Our target was a VOC family protein from a Berkelbacteria bacterium, possibly a single domain of it: MDSIVHFEIPVNVPKEAKKFYNEVFGWNISQWGQQEYWMAVTTEVDEQSQRPKNPGAINGGIFKREGVFKGPIVTIAVADIETALSKIEVAGGKKVRGKEPVGEMGWTAYFEDNQGNLMGLWQSKA

We started from this 64-residue minibinder: DMKDVTDEELLEALEKLYKKHPSKAVKSAIELVKNKDYRGLWLGISITQGNLGEFLKIIKEVQQ

Here is the predicted structure of the unmutated complex.
């Protein structure tokens, strides 16, 4: 069973979105570097275990709306992205962005499901 | 309340994290900062880095 591990939210006005999610939900949002990408920390991490204090909680990113990213996206962790993309195509979805490396940590991809929703994939590097 | 984080602060925090937990993953995160791939950096660290809480704490320390 492949779990959701991350989310991404496209926004029109990042300053307003940061304020909204902080004030309404208590998210800690900060920009890394000078690009229009913000980390959204939604859960405290237990210092001893290094695990989220809220089981099932996930963190995510907020970014300036662009291109095909029209709504919130969840990212599903899979054992193998190419296998998942093949299964997706057989099941009526389609690849939107193929497997791309993220340093030595893993790979990402994006797909559209058979309902027209844009979704993400993650494969960890063993 | 987390502050925005500069490249210099990210690099310093990653260097400190690498000293405590050497790995190819952390070392490659330094290269992601240099290439300005913050989405990839965050995606990878938030999903796969078992030291996320420690990394965020180091960032706060570097910013003081």
């Amino acid at each position: 069973m492949d779990s959701i591990v991350h989310f991404e939210i496209p926004v029109n006005v990042p300053k307003e979105a940061k304020k909204f999610y902080n004030e309404v939900f208590g998210w800690n949002i900060s920009q890394w570097g000078q690009q229009e990408y913000w980390m959204a920390v939604t859960t405290e991490v237990d210092e001893q275990s290094q695990r989220p204090k809220n089981p099932g909680a996930i963190n995510g990113g907020i970014f300036k709306r662009e291109g095909v990213f029209k709504g919130p996206i969840v990212t599903i962790a899979v054992a193998d992205i190419e296998t998942a993309l093949s299964k997706i195509e057989v099941a009526g979805g389609k690849k939107v962005r193929g497997k791309e490396p993220v340093g030595e940590m893993g790979w990402t991809a994006y797909f559209e499901d058979n309902q027209g929703n844009l979704m993400g994939l993650w494969q960890s590097k063993a | 309340d987390m502050k925005d984080v500069t490249d210099e602060e990210l690099l310093e925090a990653l260097e400190k994290l690498y000293k405590k937990h050497p790995s190819k993953a952390v070392k490659s995160a330094i290269e992601l900062v240099k290439n300005k791939d913050y989405r990839g950096l965050w995606l990878g660290i938030s999903i796969t880095q078992g030291n996320l809480g420690e990394f965020l704490k180091i960032i706060k320390e570097v910013q003081q």

The site was built mostly from the target's strands, which displayed H6, E8, Y37, M39 and W122, and from loops carrying W32, Q50 and M105. The binder laid its third helix across those strands, with its other helices and N-terminal loop alongside. All structures and outcomes here came from computation, and none from experiment. Each mutant was compared with the best design so far, the incumbent.

## Mutant 1: L41A/I59L

Swapped into the starting design, L41A/I59L left predicted binding about the same. Binder L41 in helix 3 and I59 in helix 4 had both rested on target W32. A41 only grazed it, and L59 brushed target M39 instead. New hydrogen bonds from the binder's N-terminal backbone to target S30 may have compensated.

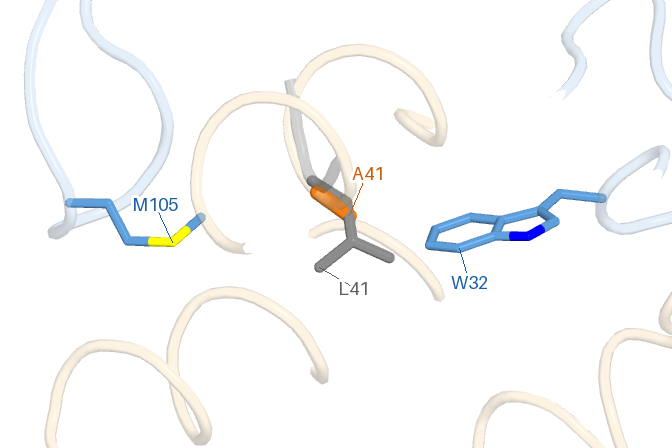
L41A near target W32 and M105, with the old side chain gray, the new one orange and target residues blue. Dashes in these pictures mark polar contacts in a single prediction; the text goes by what most predictions agree on, which may be fewer bonds.

## Mutant 2: D4E/W42R

Next came D4E/W42R, predicted to bind far more weakly, with no reliable pose. Binder D4 had formed a salt bridge with target K18. W42, in helix 3, had nestled among target H6, W32, Y37, M39 and V41 and hydrogen-bonded to the G60 backbone. A charged arginine plausibly suited that largely nonpolar pocket poorly, although E4 may have contributed.

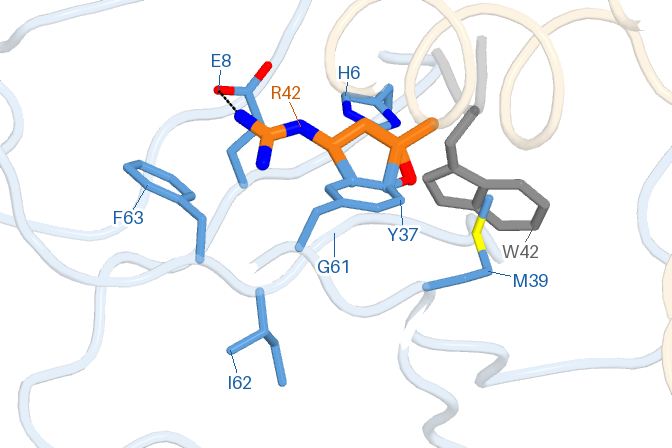
W42R among target H6, E8, Y37 and M39.

## Mutant 3: Y38F/L41A

The predicted affinity with Y38F/L41A roughly equalled the incumbent's. In helix 3, F38 kept the tyrosine's packing against target W32, G33 and Q35, suggesting that the hydroxyl was dispensable. A41 again gave up close contact with target W32.

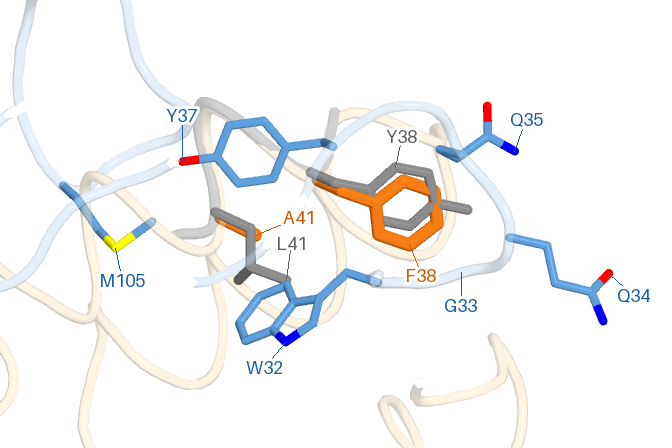
Y38F/L41A beside target W32, G33, Q35 and M105.

## Mutant 4: S28T/R39H

Carrying S28T/R39H, the binder was expected to be weaker, and its placement became uncertain. S28, in helix 2, had hydrogen-bonded to the backbone of target E104, while R39 had paired with target E8. Histidine, shorter and mostly neutral, would struggle to keep that salt bridge, but threonine's extra methyl could also have interfered.

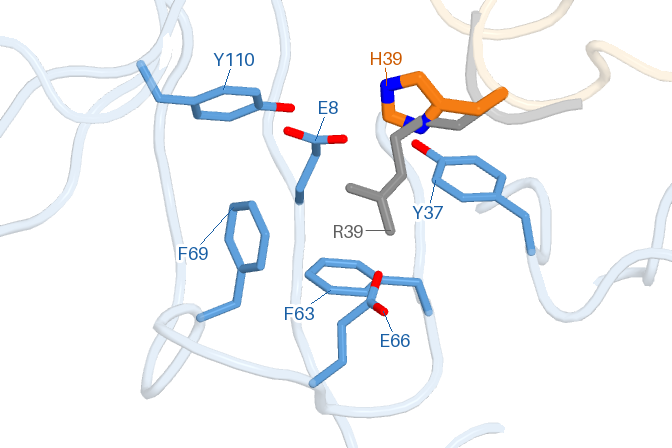
R39H near target E8, Y37 and Y110.

## Mutant 5: L32V/S46L

After L32V/S46L, modelled binding fell, and no convincing pose emerged. Binder L32 had reached from helix 2 to target V102 and G103, and S46 in helix 3 had hydrogen-bonded to target H6. Valine shortened the reach and leucine removed the hydroxyl, so either could have been responsible.

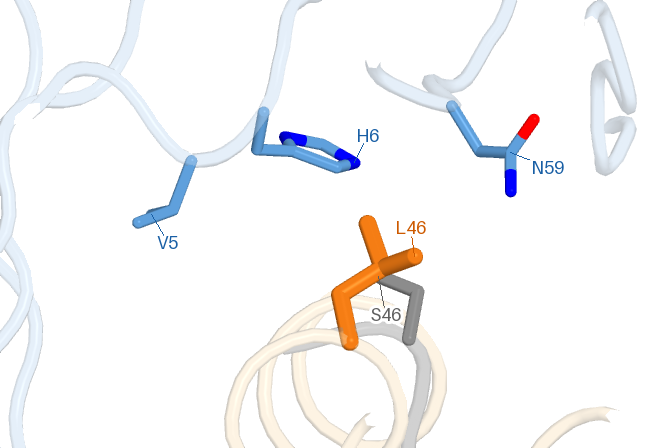
S46L beside target V5, H6 and N59.

## Mutant 6: D1P/W42F

Introducing D1P/W42F did not appreciably alter predicted binding. Binder position 1 stayed at the fringe. F42 lost the hydrogen bond to target G60 but still sat against H6, W32, Y37 and M39. Set beside the arginine result, this suggested that aromatic bulk mattered more here than the hydrogen bond.

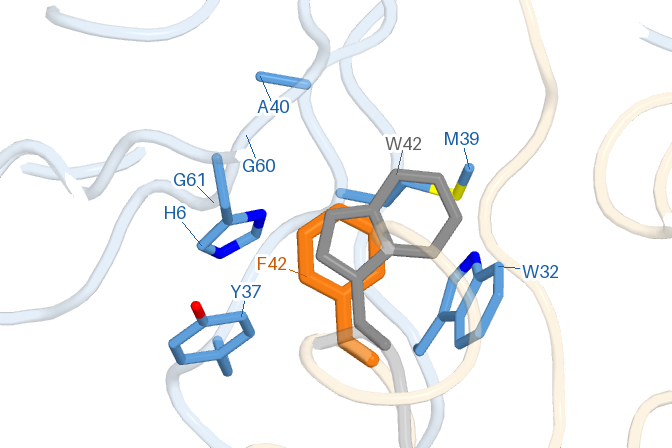
W42F among target H6, W32, Y37, M39 and G60.

## Mutant 7: D7R/L10M

With D7R/L10M, the binder was computed to hold about as strongly as the incumbent. Both positions lay in helix 1. Residue 7 merely skimmed target G33 with either charge, and M10 took over leucine's contact with target W32, one flexible hydrophobic side chain standing in for another.

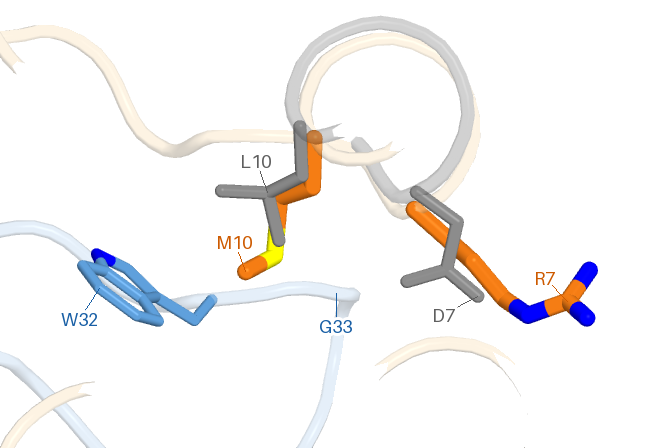
D7R/L10M beside target W32 and G33.

## Mutant 8: L41Q/I45A

The predicted affinity with L41Q/I45A trailed the incumbent's by a wide margin, and no pose could be trusted. Since alanine had been tolerated at binder position 41, losing leucine's contact with target W32 was an unlikely explanation. Perhaps polar glutamine was unwelcome there, or I45, which hardly reached target M105, had supported the binder's own fold.

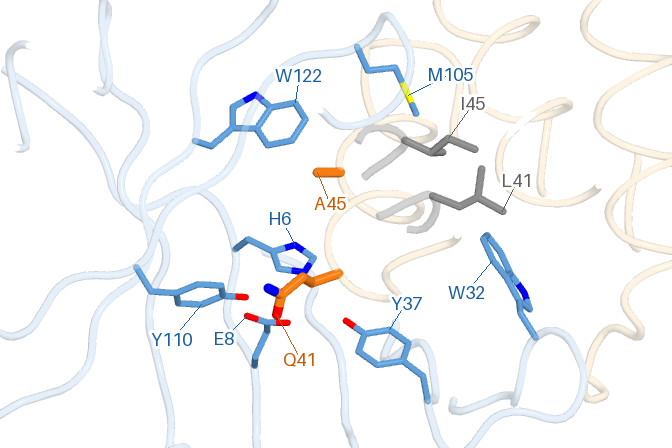
L41Q/I45A, laid onto the earlier design's pose, near target W32, M105 and W122.

## Mutant 9: L41A/L43M/T48N

Carrying L41A/L43M/T48N, all in helix 3, the binder was predicted to be stronger, and it became the incumbent. M43 kept leucine's contacts with target H6, T108 and W122, A41 eased off target W32, and N48 found no steady partner. Elsewhere, binder G53 gained a backbone-to-backbone hydrogen bond with target Q50. Methionine's flexibility may have improved the fit, but no replacement could be credited alone.

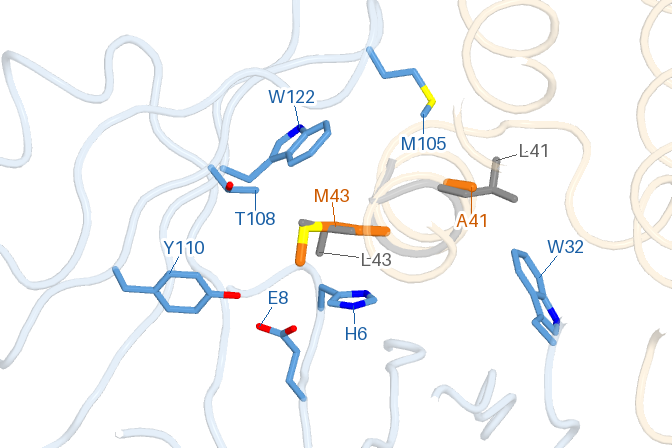
L41A and L43M near target H6, W32, T108 and W122.

## Mutant 10: Q49I/L56E

Following Q49I/L56E, predicted binding dropped sharply. The binder's loop residue 49 remained marginal, near target R51. In helix 4, however, L56 had covered target M39 and V41, and E56 scarcely reached V41. Putting a carboxylate by that hydrophobic patch was the likelier problem. Binder G53 also lost its newly gained bond to target Q50.

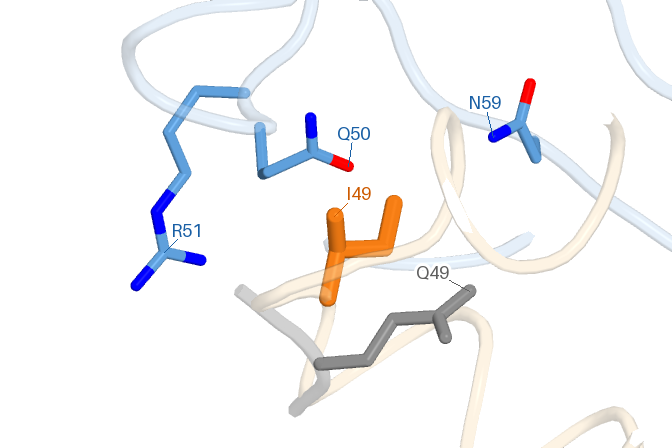
Q49I near target Q50, R51 and N59.

## Mutant 11: I47N/F55Y

Placed in the incumbent, I47N/F55Y severely impaired predicted binding and left no dependable pose. Binder I47 had packed against target V5, H6 and W122, and F55 against target W32. Both replacements brought polar groups into nonpolar contacts, which probably made them costly to bury.

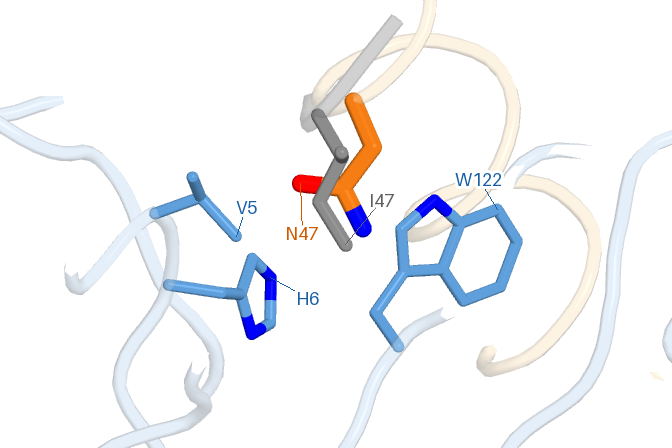
I47N beside target V5, H6 and W122.

## Mutant 12: D1E/S46G

We then came to D1E/S46G, modelled as binding more weakly. Binder residue 1 stayed peripheral, whereas G46 lost the hydrogen bond to target H6. Both mutants lacking this serine had now fallen behind, consistent with a useful hydroxyl, though glycine may also have loosened helix 3.

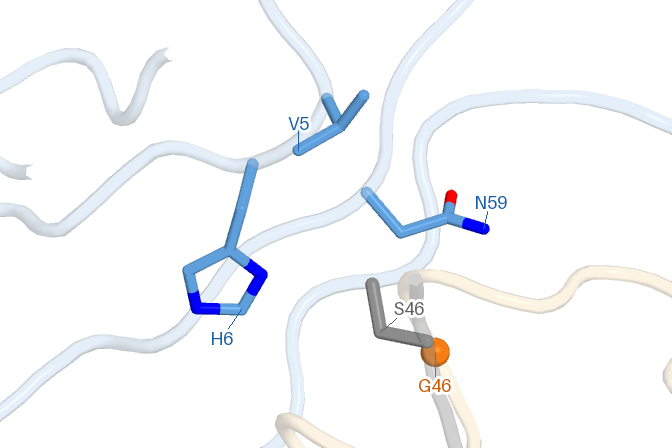
S46G near target V5, H6 and N59.

## Mutant 13: S28Y/L52F

The affinity predicted for S28Y/L52F fell far short of the incumbent's. F52, in helix 4, added packing on target V41, V45 and N59. Y28 lay against target E104 and M105 but lacked serine's hydrogen bond to the E104 backbone, and binder A25 lost contact with target M105. The larger rings may have disturbed the fit.

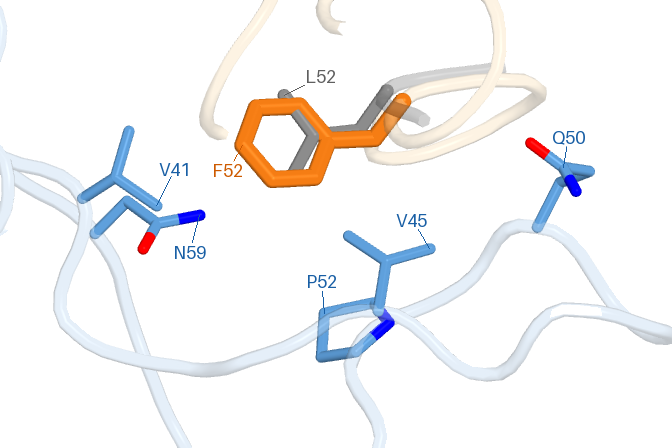
L52F among target V41, V45, Q50 and N59.

## Mutant 14: M2L/A25D

Bearing M2L/A25D, the binder was expected to be stronger, and it took over as incumbent. In the N-terminal loop, L2 kept a backbone hydrogen bond to target S30 but lost methionine's packing on target M39. D25, in helix 2, touched target M105 as alanine had. These contacts did not explain the gain.

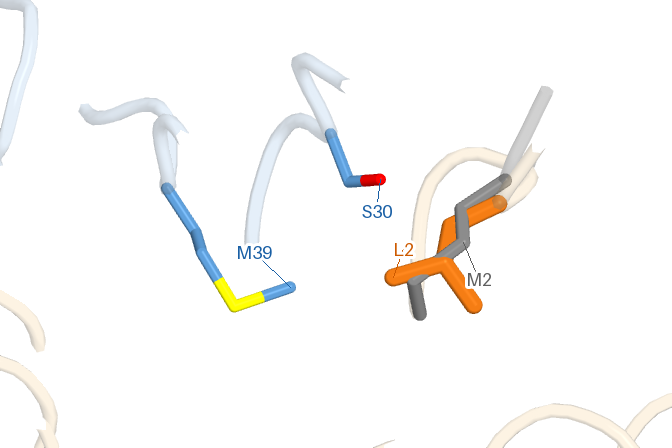
M2L near target S30 and M39.

## Mutant 15: K36Q/G44L

After K36Q/G44L, computed binding was reduced. The binder's loop residue 36 went from no steady contact to brushing target Q35. L44, in helix 3, now pressed against target V102, M105 and W122, but binder D25 lost its packing on target M105, and S28 on target E104. Leucine may have wedged that target loop aside.

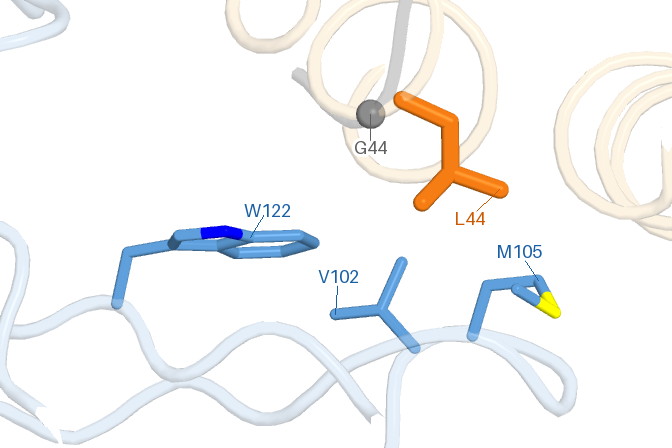
G44L against target V102, M105 and W122.

## Mutant 16: K36I/N51H

Swapping in K36I/N51H weakened predicted binding. In the binder's loops, I36 gained packing on target Q35 and H51 stayed just within reach of target Q50, while Y38 lost contact with target G33 and Y37. Both mutants replacing K36 had slipped, so the lysine may have helped indirectly.

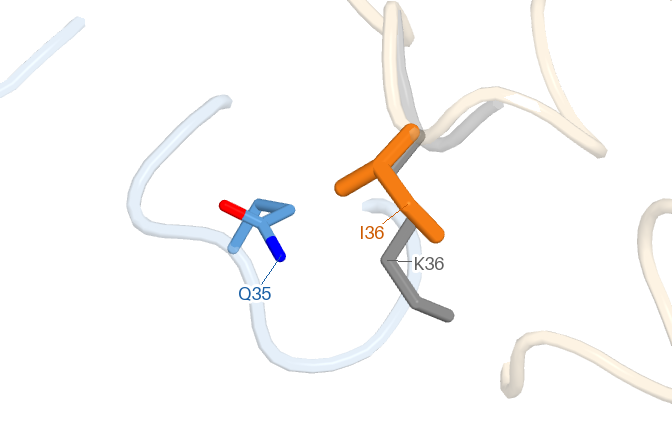
K36I beside target Q35.

## Mutant 17: D7Q/G50V

The predicted affinity with D7Q/G50V exceeded the incumbent's, and both replacements were kept. Q7 still only skimmed target G33, and V50 had no steady target contact. Nearby, though, binder N48 now hydrogen-bonded to target S124 and the M105 backbone. Valine may have reshaped the loop after helix 3, although it was never tested alone.

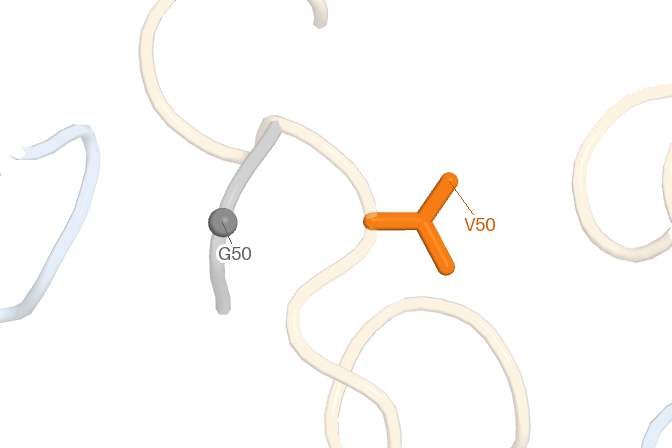
G50V, with the old binder laid onto the new pose and no target residue close enough to draw.

## What the target asked for

The best design carried M2L/D7Q/A25D/L41A/L43M/T48N/G50V. It had a confidently modelled interface and was predicted to bind far better than the start: DLKDVTQEELLEALEKLYKKHPSKDVKSAIELVKNKDYRGAWMGISINQVNLGEFLKIIKEVQQ

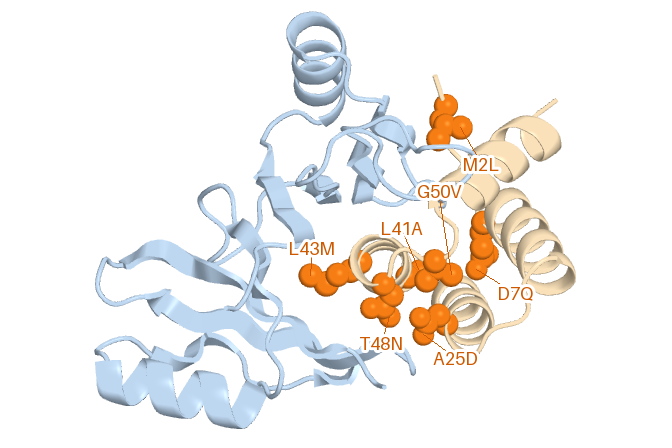
The final complex, with the target pale blue, the binder pale orange and side chains differing from the start as orange spheres.

Replacements always came in groups, so these lessons were inferences. The predictions favored a hydrophobic center: an aromatic ring at binder position 42 among target W32, Y37 and M39, methionine or leucine at 43 and isoleucine at 47 against target H6 and W122, and leucine at 56 over target M39 and V41. Binder V5, L10, Y38 and F55 surrounded target W32, with methionine tolerated at 10 and phenylalanine at 38.

Around that center, the favored designs kept specific polar pairs: binder D4 with target K18, S28 with the target's E104 backbone, R39 with target E8, S46 with target H6 and, in the final design, N48 with target S124.

The predictions argued against charge or added polarity at binder positions 42, 47, 55 and 56, against extra bulk at 28, 44 and 52, and against replacing K36. Added packing was no guarantee of better predicted binding, especially when neighboring contacts were lost.